Substitutions in an antibody Fv modelled against polyhydroxyalkanoic acid synthase

The target was polyhydroxyalkanoic acid synthase from Pseudomonadota, possibly a single domain of it: MAGFRVSKPYTMPVEELREAAQGLAATLEQQHGVKARWQGDSVRIKGAGVDGELSFEGGVVDVSVRLGLLASAFKGVLENEVRRYLDEYIT

The starting Fv, numbered sequentially along each chain, was: VH: QVQLVQSGAEVKKPGASVKVSCKASGYSFTSRIFHWVRQAPGQGLEWMGRIKPDNGDTKYAPRLQDRVTMTRDTSTSTVYMELSSLRSEDTAVYYCASGNPSLAYWGQGTTVTVSS VL: DVVMTQSPLSLPVTLGQPASISCKSSQSLLEYFVFNFFNWFQQRPGQSPRRLIYQISNRDPGVPDRFSGSGSGTDFTLKISRVEAEDVGVYYCLQNRDGLLLFGQGTRLEIK

Structure prediction before any mutation:
Amino acid sequence: MAGFRVSKPYTMPVEELREAAQGLAATLEQQHGVKARWQGDSVRIKGAGVDGELSFEGGVVDVSVRLGLLASAFKGVLENEVRRYLDEYIT
Amino acid sequence: QVQLVQSGAEVKKPGASVKVSCKASGYSFTSRIFHWVRQAPGQGLEWMGRIKPDNGDTKYAPRLQDRVTMTRDTSTSTVYMELSSLRSEDTAVYYCASGNPSLAYWGQGTTVTVSS
Amino acid sequence: DVVMTQSPLSLPVTLGQPASISCKSSQSLLEYFVFNFFNWFQQRPGQSPRRLIYQISNRDPGVPDRFSGSGSGTDFTLKISRVEAEDVGVYYCLQNRDGLLLFGQGTRLEIK
């Protein structure tokens, strides 16, 4: 399975981190037709050949994504967008 | 408790520069994103730009990028906004604000008056 | 160029009645590979702005539940179910598109 994993340490307040994660999840739902489901301090994102999870326990944001065959063509673009988001908003 | 405390009011002549400070407390300074927003008398809010204190990275509003400079001093937990080549239309209250990804916390504002 | 258009610009309301403020972006927030955030702010007379709503519909702590936000794409709405005297002020929408922020013009809410 194609996929990627991105991690970034954070020291920002957890409440602000939750806000950033909510914004990312909402954006992905609206733009890509995926569904986000929250489980405490993590969110699972599924649909359109994407199976992803974002968690932020222990001072690290961890984004893990697995892609089905058709979605794998977009791995590089999706990974770059996730990295841009973390670079801009996770501090 | 997050607090943003700004420097006092300034009166400047056209063509001069102004530098406004914003001191942050309550959280690690380098873990925040700081924004500057101004408001001319009787007008709405105008975003000027943001700075990330950990590496000094900045992003400016396109209409102001030629005149605005944002800096920080990590030893004093302070961000600065400097606006050069002042004009009368730069008369405004200048706010600092912080929060990821948006402006959850606001300073008290700094009045800058530009008059000949 | 992106334009944020608020309506109305002036909103006189009778106490206890509902109020509705609209904000429209000239560019859709559903654009692929661009991360967008949409917020609402209140500025009471003589005060700094205060965030009310983040990411379309989430109230900040301490914001009364008579405030609600909704919308998608280009059209967003802030509603106050029953206006109180303390709600007097100017309301701004804010679009944060990929790190560039743009405020609407503001809506002045007054008690008539």

All structures and outcomes here were computed predictions, not experimental measurements.

The first candidate combined heavy-chain p.Arg32Leu in CDR-H1 with p.Ala104Thr in CDR-H3. Arg32 had only grazed target Thr91, and Ala104 had made no steady contact. With this pair, the binder was predicted to bind more tightly, and it became the current lead. Leu32 rested against target Pro13, while Thr104 brushed target Glu16. Leucine plausibly suited the nonpolar proline ring, although this comparison could not separate the two substitutions.

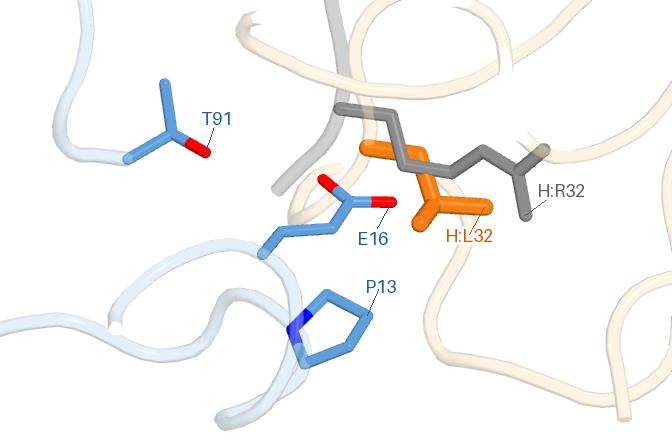
Heavy-chain p.Arg32Leu, with the old side chain gray, the new one orange, and target Pro13, Glu16 and Thr91 blue. These views use one predicted model apiece and draw its polar contacts as dashes; the text follows the consensus of the predictions, so the two can differ.

Heavy-chain p.Asn100Phe in CDR-H3 was paired with light-chain p.Phe33Ala in CDR-L1. Asn100 had hydrogen-bonded with target Glu16 and Tyr89; Phe33 had touched target Val77 and Glu81 and made backbone hydrogen bonds to Gln31 and Arg84. Introduced together, they were neutral for predicted binding and were not retained. Phe100 lay against target Met12, Ala20 and Tyr89, whereas Ala33 kept only the Glu81 contact. A gain in nonpolar packing may have offset a loss.

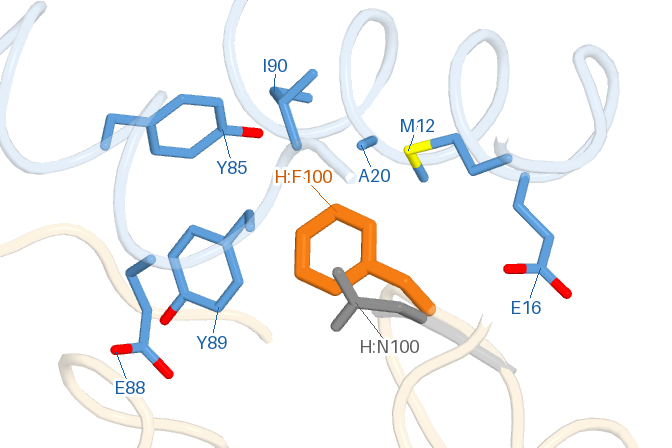
Heavy-chain p.Asn100Phe among target Met12, Glu16, Ala20 and Tyr89.

Heavy-chain p.Ser28Thr altered a CDR-H1 residue with no steady target contact. The candidate carrying it outperformed the current lead in predicted binding and replaced it. Thr28 scarcely reached target Thr11, but heavy-chain Ser31, Leu32 and Ile33 gained contacts with target Met12, Glu16 and Tyr89, respectively, while heavy-chain Tyr27 lost some. The branched threonine may have acted indirectly, by reseating the loop.

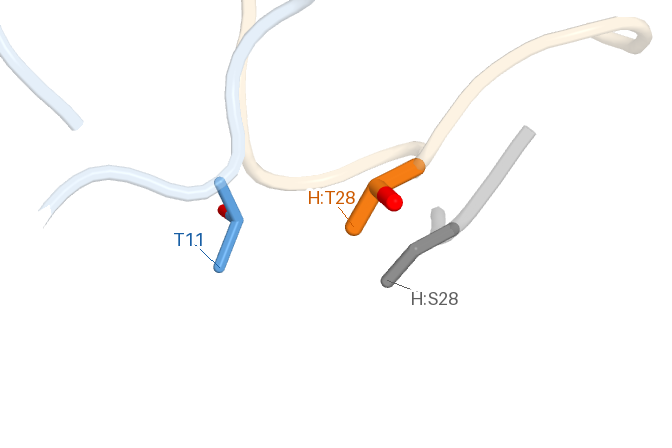
Heavy-chain p.Ser28Thr near target Thr11.

Next came heavy-chain p.Thr104Pro with light-chain p.Asp98Pro in CDR-L3. Thr104 by now hydrogen-bonded to target Glu16, and Asp98 formed a salt bridge with target Arg84. This candidate was predicted to bind far more loosely and was discarded. Pro104 made no steady contact, while Pro98 lay against target Arg84, Glu88 and Tyr89. Losing both polar interactions probably outweighed that packing, and either proline could also have strained its loop.

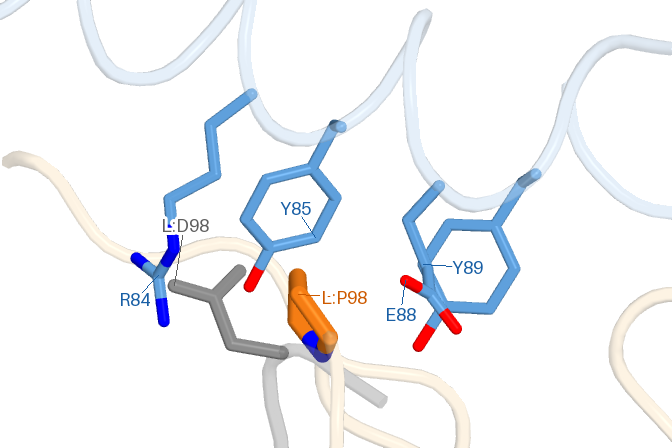
Light-chain p.Asp98Pro beside target Arg84, Glu88 and Tyr89, with the old binder laid onto the new pose.

Heavy-chain p.Ser31Lys replaced a small CDR-H1 residue touching target Met12. Introduced into the current lead, it was a large setback for predicted binding and was dropped. Lys31 contacted target Thr11, Met12 and Thr91, but heavy-chain Leu32 lost target Pro13, and heavy-chain Thr104 lost target Glu16. The long, charged side chain seemed to displace useful neighbors from this target loop.

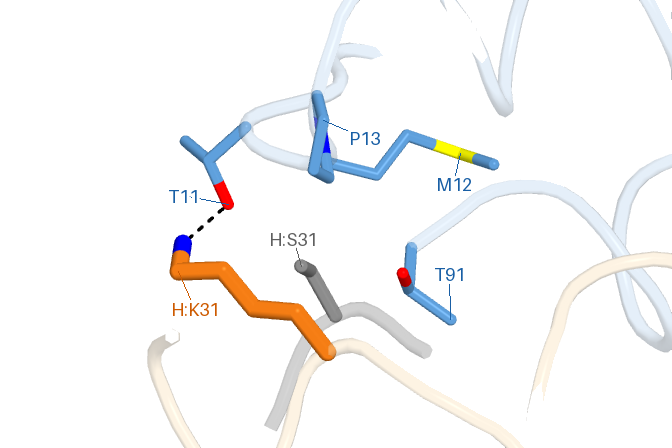
Heavy-chain p.Ser31Lys beside target Thr11, Met12, Pro13 and Thr91.

Heavy-chain p.Ile33Phe in CDR-H1 accompanied light-chain p.Leu30Tyr in CDR-L1. Ile33 had rested on target Tyr89, and Leu30 on target Gln30. The candidate carrying both fell far below the current lead in predicted binding and was set aside. Phe33 shifted to target Glu88 and Thr91, heavy-chain Lys52 lost contacts with Glu88, and Tyr30 found no steady partner. Either aromatic ring may have been too bulky for its site.

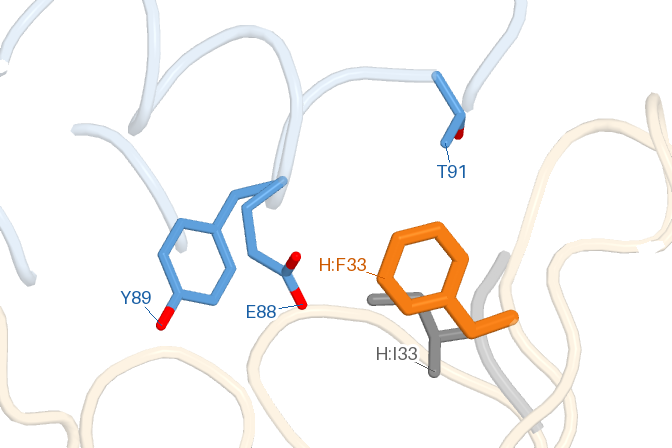
Heavy-chain p.Ile33Phe near target Glu88, Tyr89 and Thr91.

Heavy-chain p.Leu32Phe was combined with light-chain p.Phe37Asn in CDR-L1. Leu32 had touched target Pro13 and Glu16, while Phe37 had covered the helical target residues Gly23, Tyr85 and Tyr89. With these substitutions, binding was predicted to be looser, so the current lead stood. Phe32 retained only Pro13, and Asn37 offered just a hydrogen bond to Tyr89. That bond was probably poor compensation for aromatic packing, though Phe32 may have shared the blame.

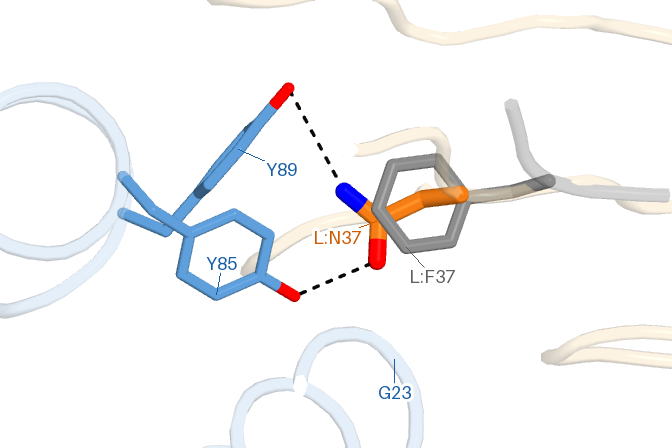
Light-chain p.Phe37Asn facing target Gly23, Tyr85 and Tyr89.

Heavy-chain p.Pro101Leu changed a CDR-H3 residue lying against target Glu19, Ala20 and Tyr89. Introduced alone, it improved predicted binding, and this candidate became the current lead. Leu101 kept the same partners, while heavy-chain Asn100 gained a hydrogen bond to target Thr91 and light-chain Phe35 reached target Tyr89. Leucine may have filled the space between the target helices better, or freed the loop from proline's backbone constraint.

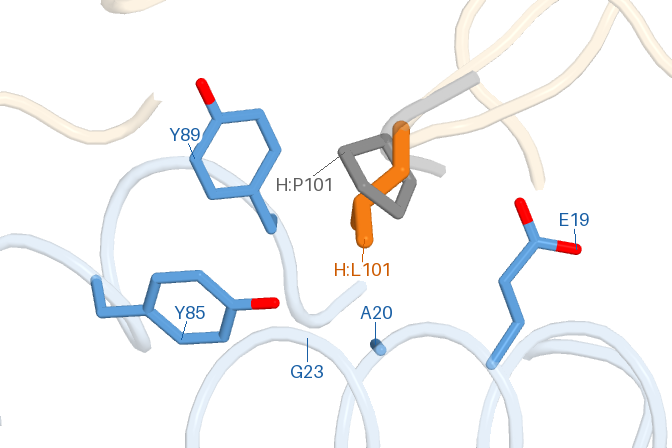
Heavy-chain p.Pro101Leu against target Glu19, Ala20 and Tyr89.

Heavy-chain p.Ser31Gly was joined by light-chain p.Asn96Asp in CDR-L3. Ser31 had contacted target Thr11 and Met12 and made a backbone hydrogen bond to Thr91; Asn96 had grazed target Tyr89. The resulting candidate matched the current lead in predicted binding and was not kept. Gly31 preserved the backbone bond, and Asp96 hydrogen-bonded to Tyr89. Heavy-chain Tyr27 engaged target Thr11 and Met12, perhaps compensating for the missing serine side chain.

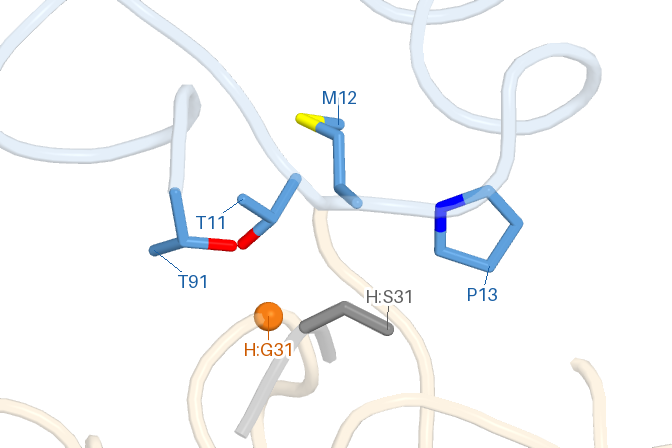
Heavy-chain p.Ser31Gly beside target Thr11, Met12 and Thr91.

Light-chain p.Val34Thr affected a CDR-L1 residue whose backbone hydrogen-bonded to target Gln31. With it, the binder was predicted to bind about as tightly as the current lead, which stayed in place. Thr34 made the same bond, as expected when a backbone contact is paired with a similarly shaped side chain.

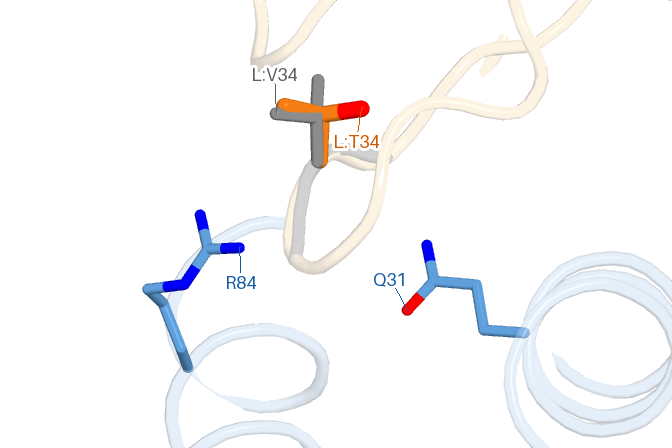
Light-chain p.Val34Thr near target Gln31 and Arg84.

Heavy-chain p.Leu32Arg restored the starting residue where leucine touched target Pro13 and Glu16. The reversion was a setback for predicted binding and was rejected. Arg32 kept Pro13 and formed a salt bridge with Glu16, but heavy-chain Thr104 lost its hydrogen bond to that glutamate, and heavy-chain Leu101 lost target Glu19. This isolated comparison favored leucine, perhaps because arginine competed for Glu16 and disturbed CDR-H3.

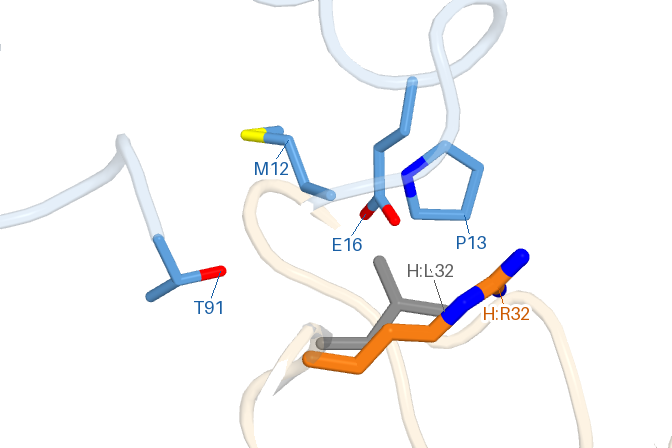
Heavy-chain p.Leu32Arg beside target Pro13 and Glu16.

Another candidate carried light-chain p.Tyr32Leu in CDR-L1 and p.Asn96Asp. Tyr32 had lain against target Gln31 and hydrogen-bonded to its backbone; Asn96 had only brushed target Tyr89. It underperformed the current lead in predicted binding and was discarded. Leu32 still touched Gln31 but made no hydrogen bond, while Asp96 bonded to Tyr89. The lost bond may have mattered, although the aspartate could also have contributed.

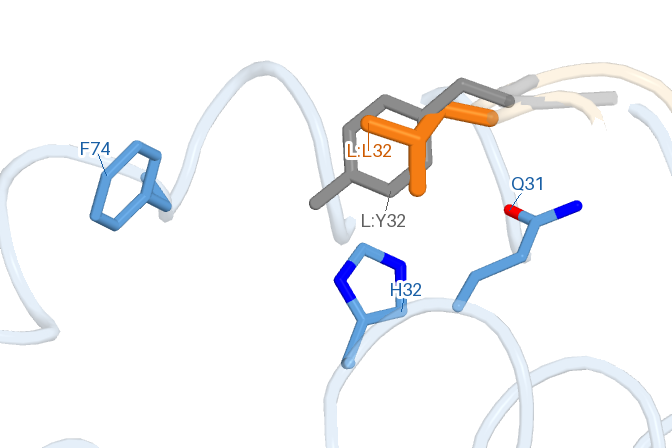
Light-chain p.Tyr32Leu near target Gln31 and His32.

Heavy-chain p.Ser31Gly returned alongside p.Ser102Thr in CDR-H3. Ser31 had contacted target Thr11, Met12 and Thr91, and Ser102 had scarcely reached target Glu19. Binding was predicted to be about the same, and neither substitution was retained. Gly31 again kept its backbone bond as heavy-chain Tyr27 engaged the target loop, and Thr102 remained marginal. Position 31 apparently tolerated shrinking better than lengthening.

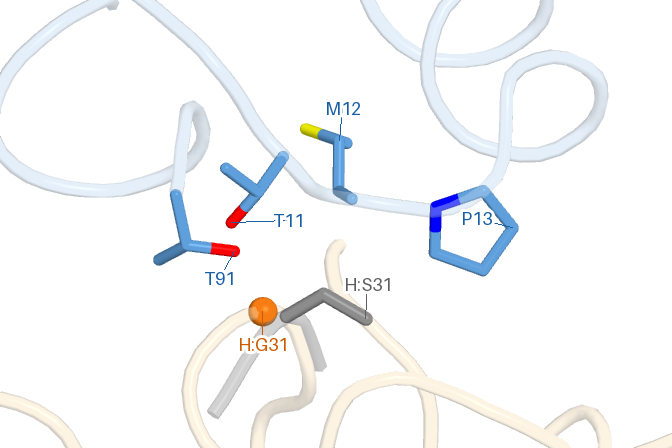
Heavy-chain p.Ser31Gly near target Thr11, Met12, Pro13 and Thr91.

Light-chain p.Tyr54Phe removed the hydroxyl from a framework residue resting on target Glu19. This was a neutral change for predicted binding, and the current lead stood. Phe54 kept the contact, suggesting that the ring was sufficient.

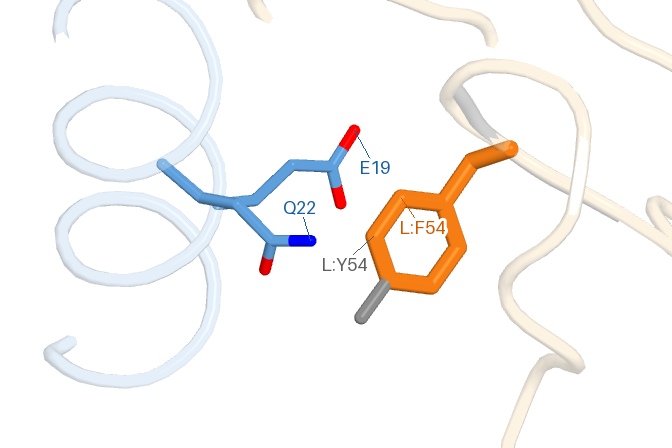
Light-chain p.Tyr54Phe beside target Glu19 and Gln22.

Light-chain p.Ile56Thr in CDR-L2 was paired with p.Asn96Asp. Ile56 had no steady target contact, and Asn96 only a faint one with target Tyr89. This candidate fell short of the current lead in predicted binding and was dropped. Thr56 stayed clear of the target and Asp96 again bonded to Tyr89, while light-chain Leu30 and Glu31 lost target Gln30 and Gln31. Threonine may have unsettled the neighboring CDR-L1, but the contacts did not establish which substitution was responsible.

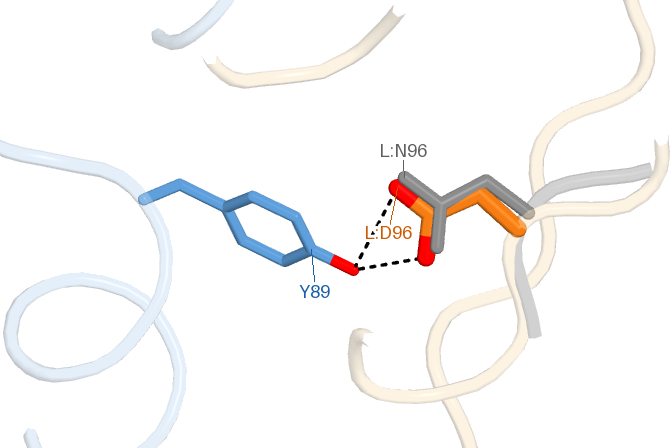
Light-chain p.Asn96Asp beside target Tyr89.

Light-chain p.Phe33Tyr added a hydroxyl to a CDR-L1 residue that touched target Val77 and made backbone hydrogen bonds to Gln31 and Arg84. With it, the binder was predicted to bind much like the current lead, which was kept. Tyr33 reproduced those contacts, and its hydroxyl apparently added nothing.

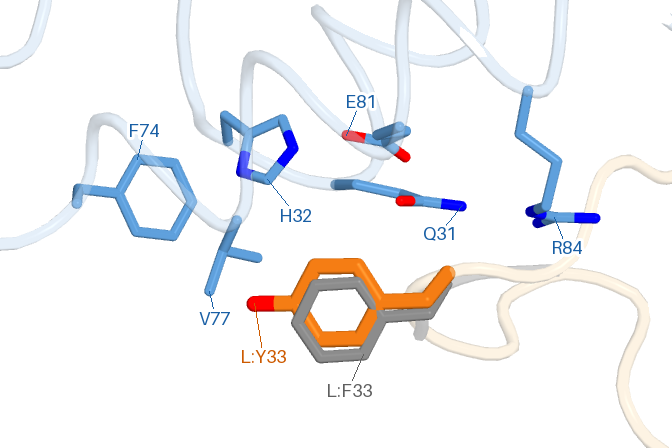
Light-chain p.Phe33Tyr among target Gln31, Val77 and Arg84.

The best design overall therefore carried heavy-chain p.Ser28Thr, p.Arg32Leu, p.Pro101Leu and p.Ala104Thr, with the light chain unchanged. Its modelled interface was confident, and it was predicted to bind far better than the starting Fv.

Its sequence was: VH: QVQLVQSGAEVKKPGASVKVSCKASGYTFTSLIFHWVRQAPGQGLEWMGRIKPDNGDTKYAPRLQDRVTMTRDTSTSTVYMELSSLRSEDTAVYYCASGNLSLTYWGQGTTVTVSS VL: DVVMTQSPLSLPVTLGQPASISCKSSQSLLEYFVFNFFNWFQQRPGQSPRRLIYQISNRDPGVPDRFSGSGSGTDFTLKISRVEAEDVGVYYCLQNRDGLLLFGQGTRLEIK

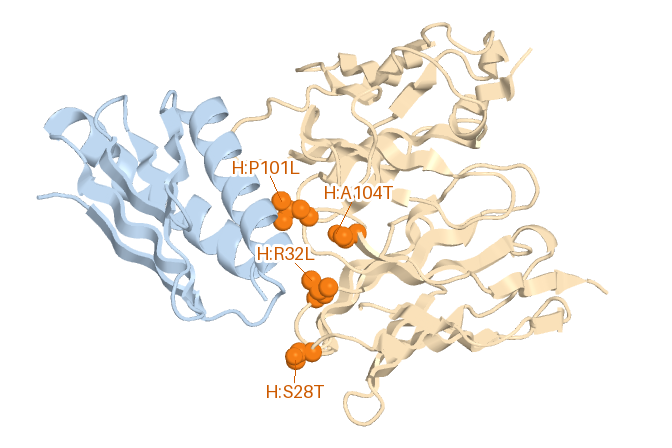
The final complex, with the target pale blue, the binder pale orange, and side chains that differ from the start as orange spheres.

For this target, the predictions favored nonpolar packing surrounded by polar contacts. At the center, heavy-chain Leu101 and light-chain Phe35 and Phe37 converged on target Tyr89, with the phenylalanines also covering target Tyr85. Beside the target's Thr11 to Pro13 loop, the preferred heavy-chain residues were threonine at 28, a small residue at 31 and leucine at 32. The polar contacts included heavy-chain Thr104 with target Glu16, heavy-chain Arg50 and Lys52 with target Glu88, light-chain Arg51 with target Glu19, and light-chain Asp98 with target Arg84. CDR-L1 held target Gln31 largely through its backbone, and similar side chains were tolerated at light-chain 33, 34 and 54.

The predictions disfavored long, basic side chains at heavy-chain 31 and 32, even where they added contacts. Paired substitutions argued less conclusively against prolines at heavy-chain 104 and light-chain 98, bulky rings at heavy-chain 33 and light-chain 30, and removal of the rings at light-chain 32 and 37. Light-chain Asp96 never appeared in an improved candidate despite its hydrogen bond. New contacts tended to disappoint when neighboring residues lost theirs.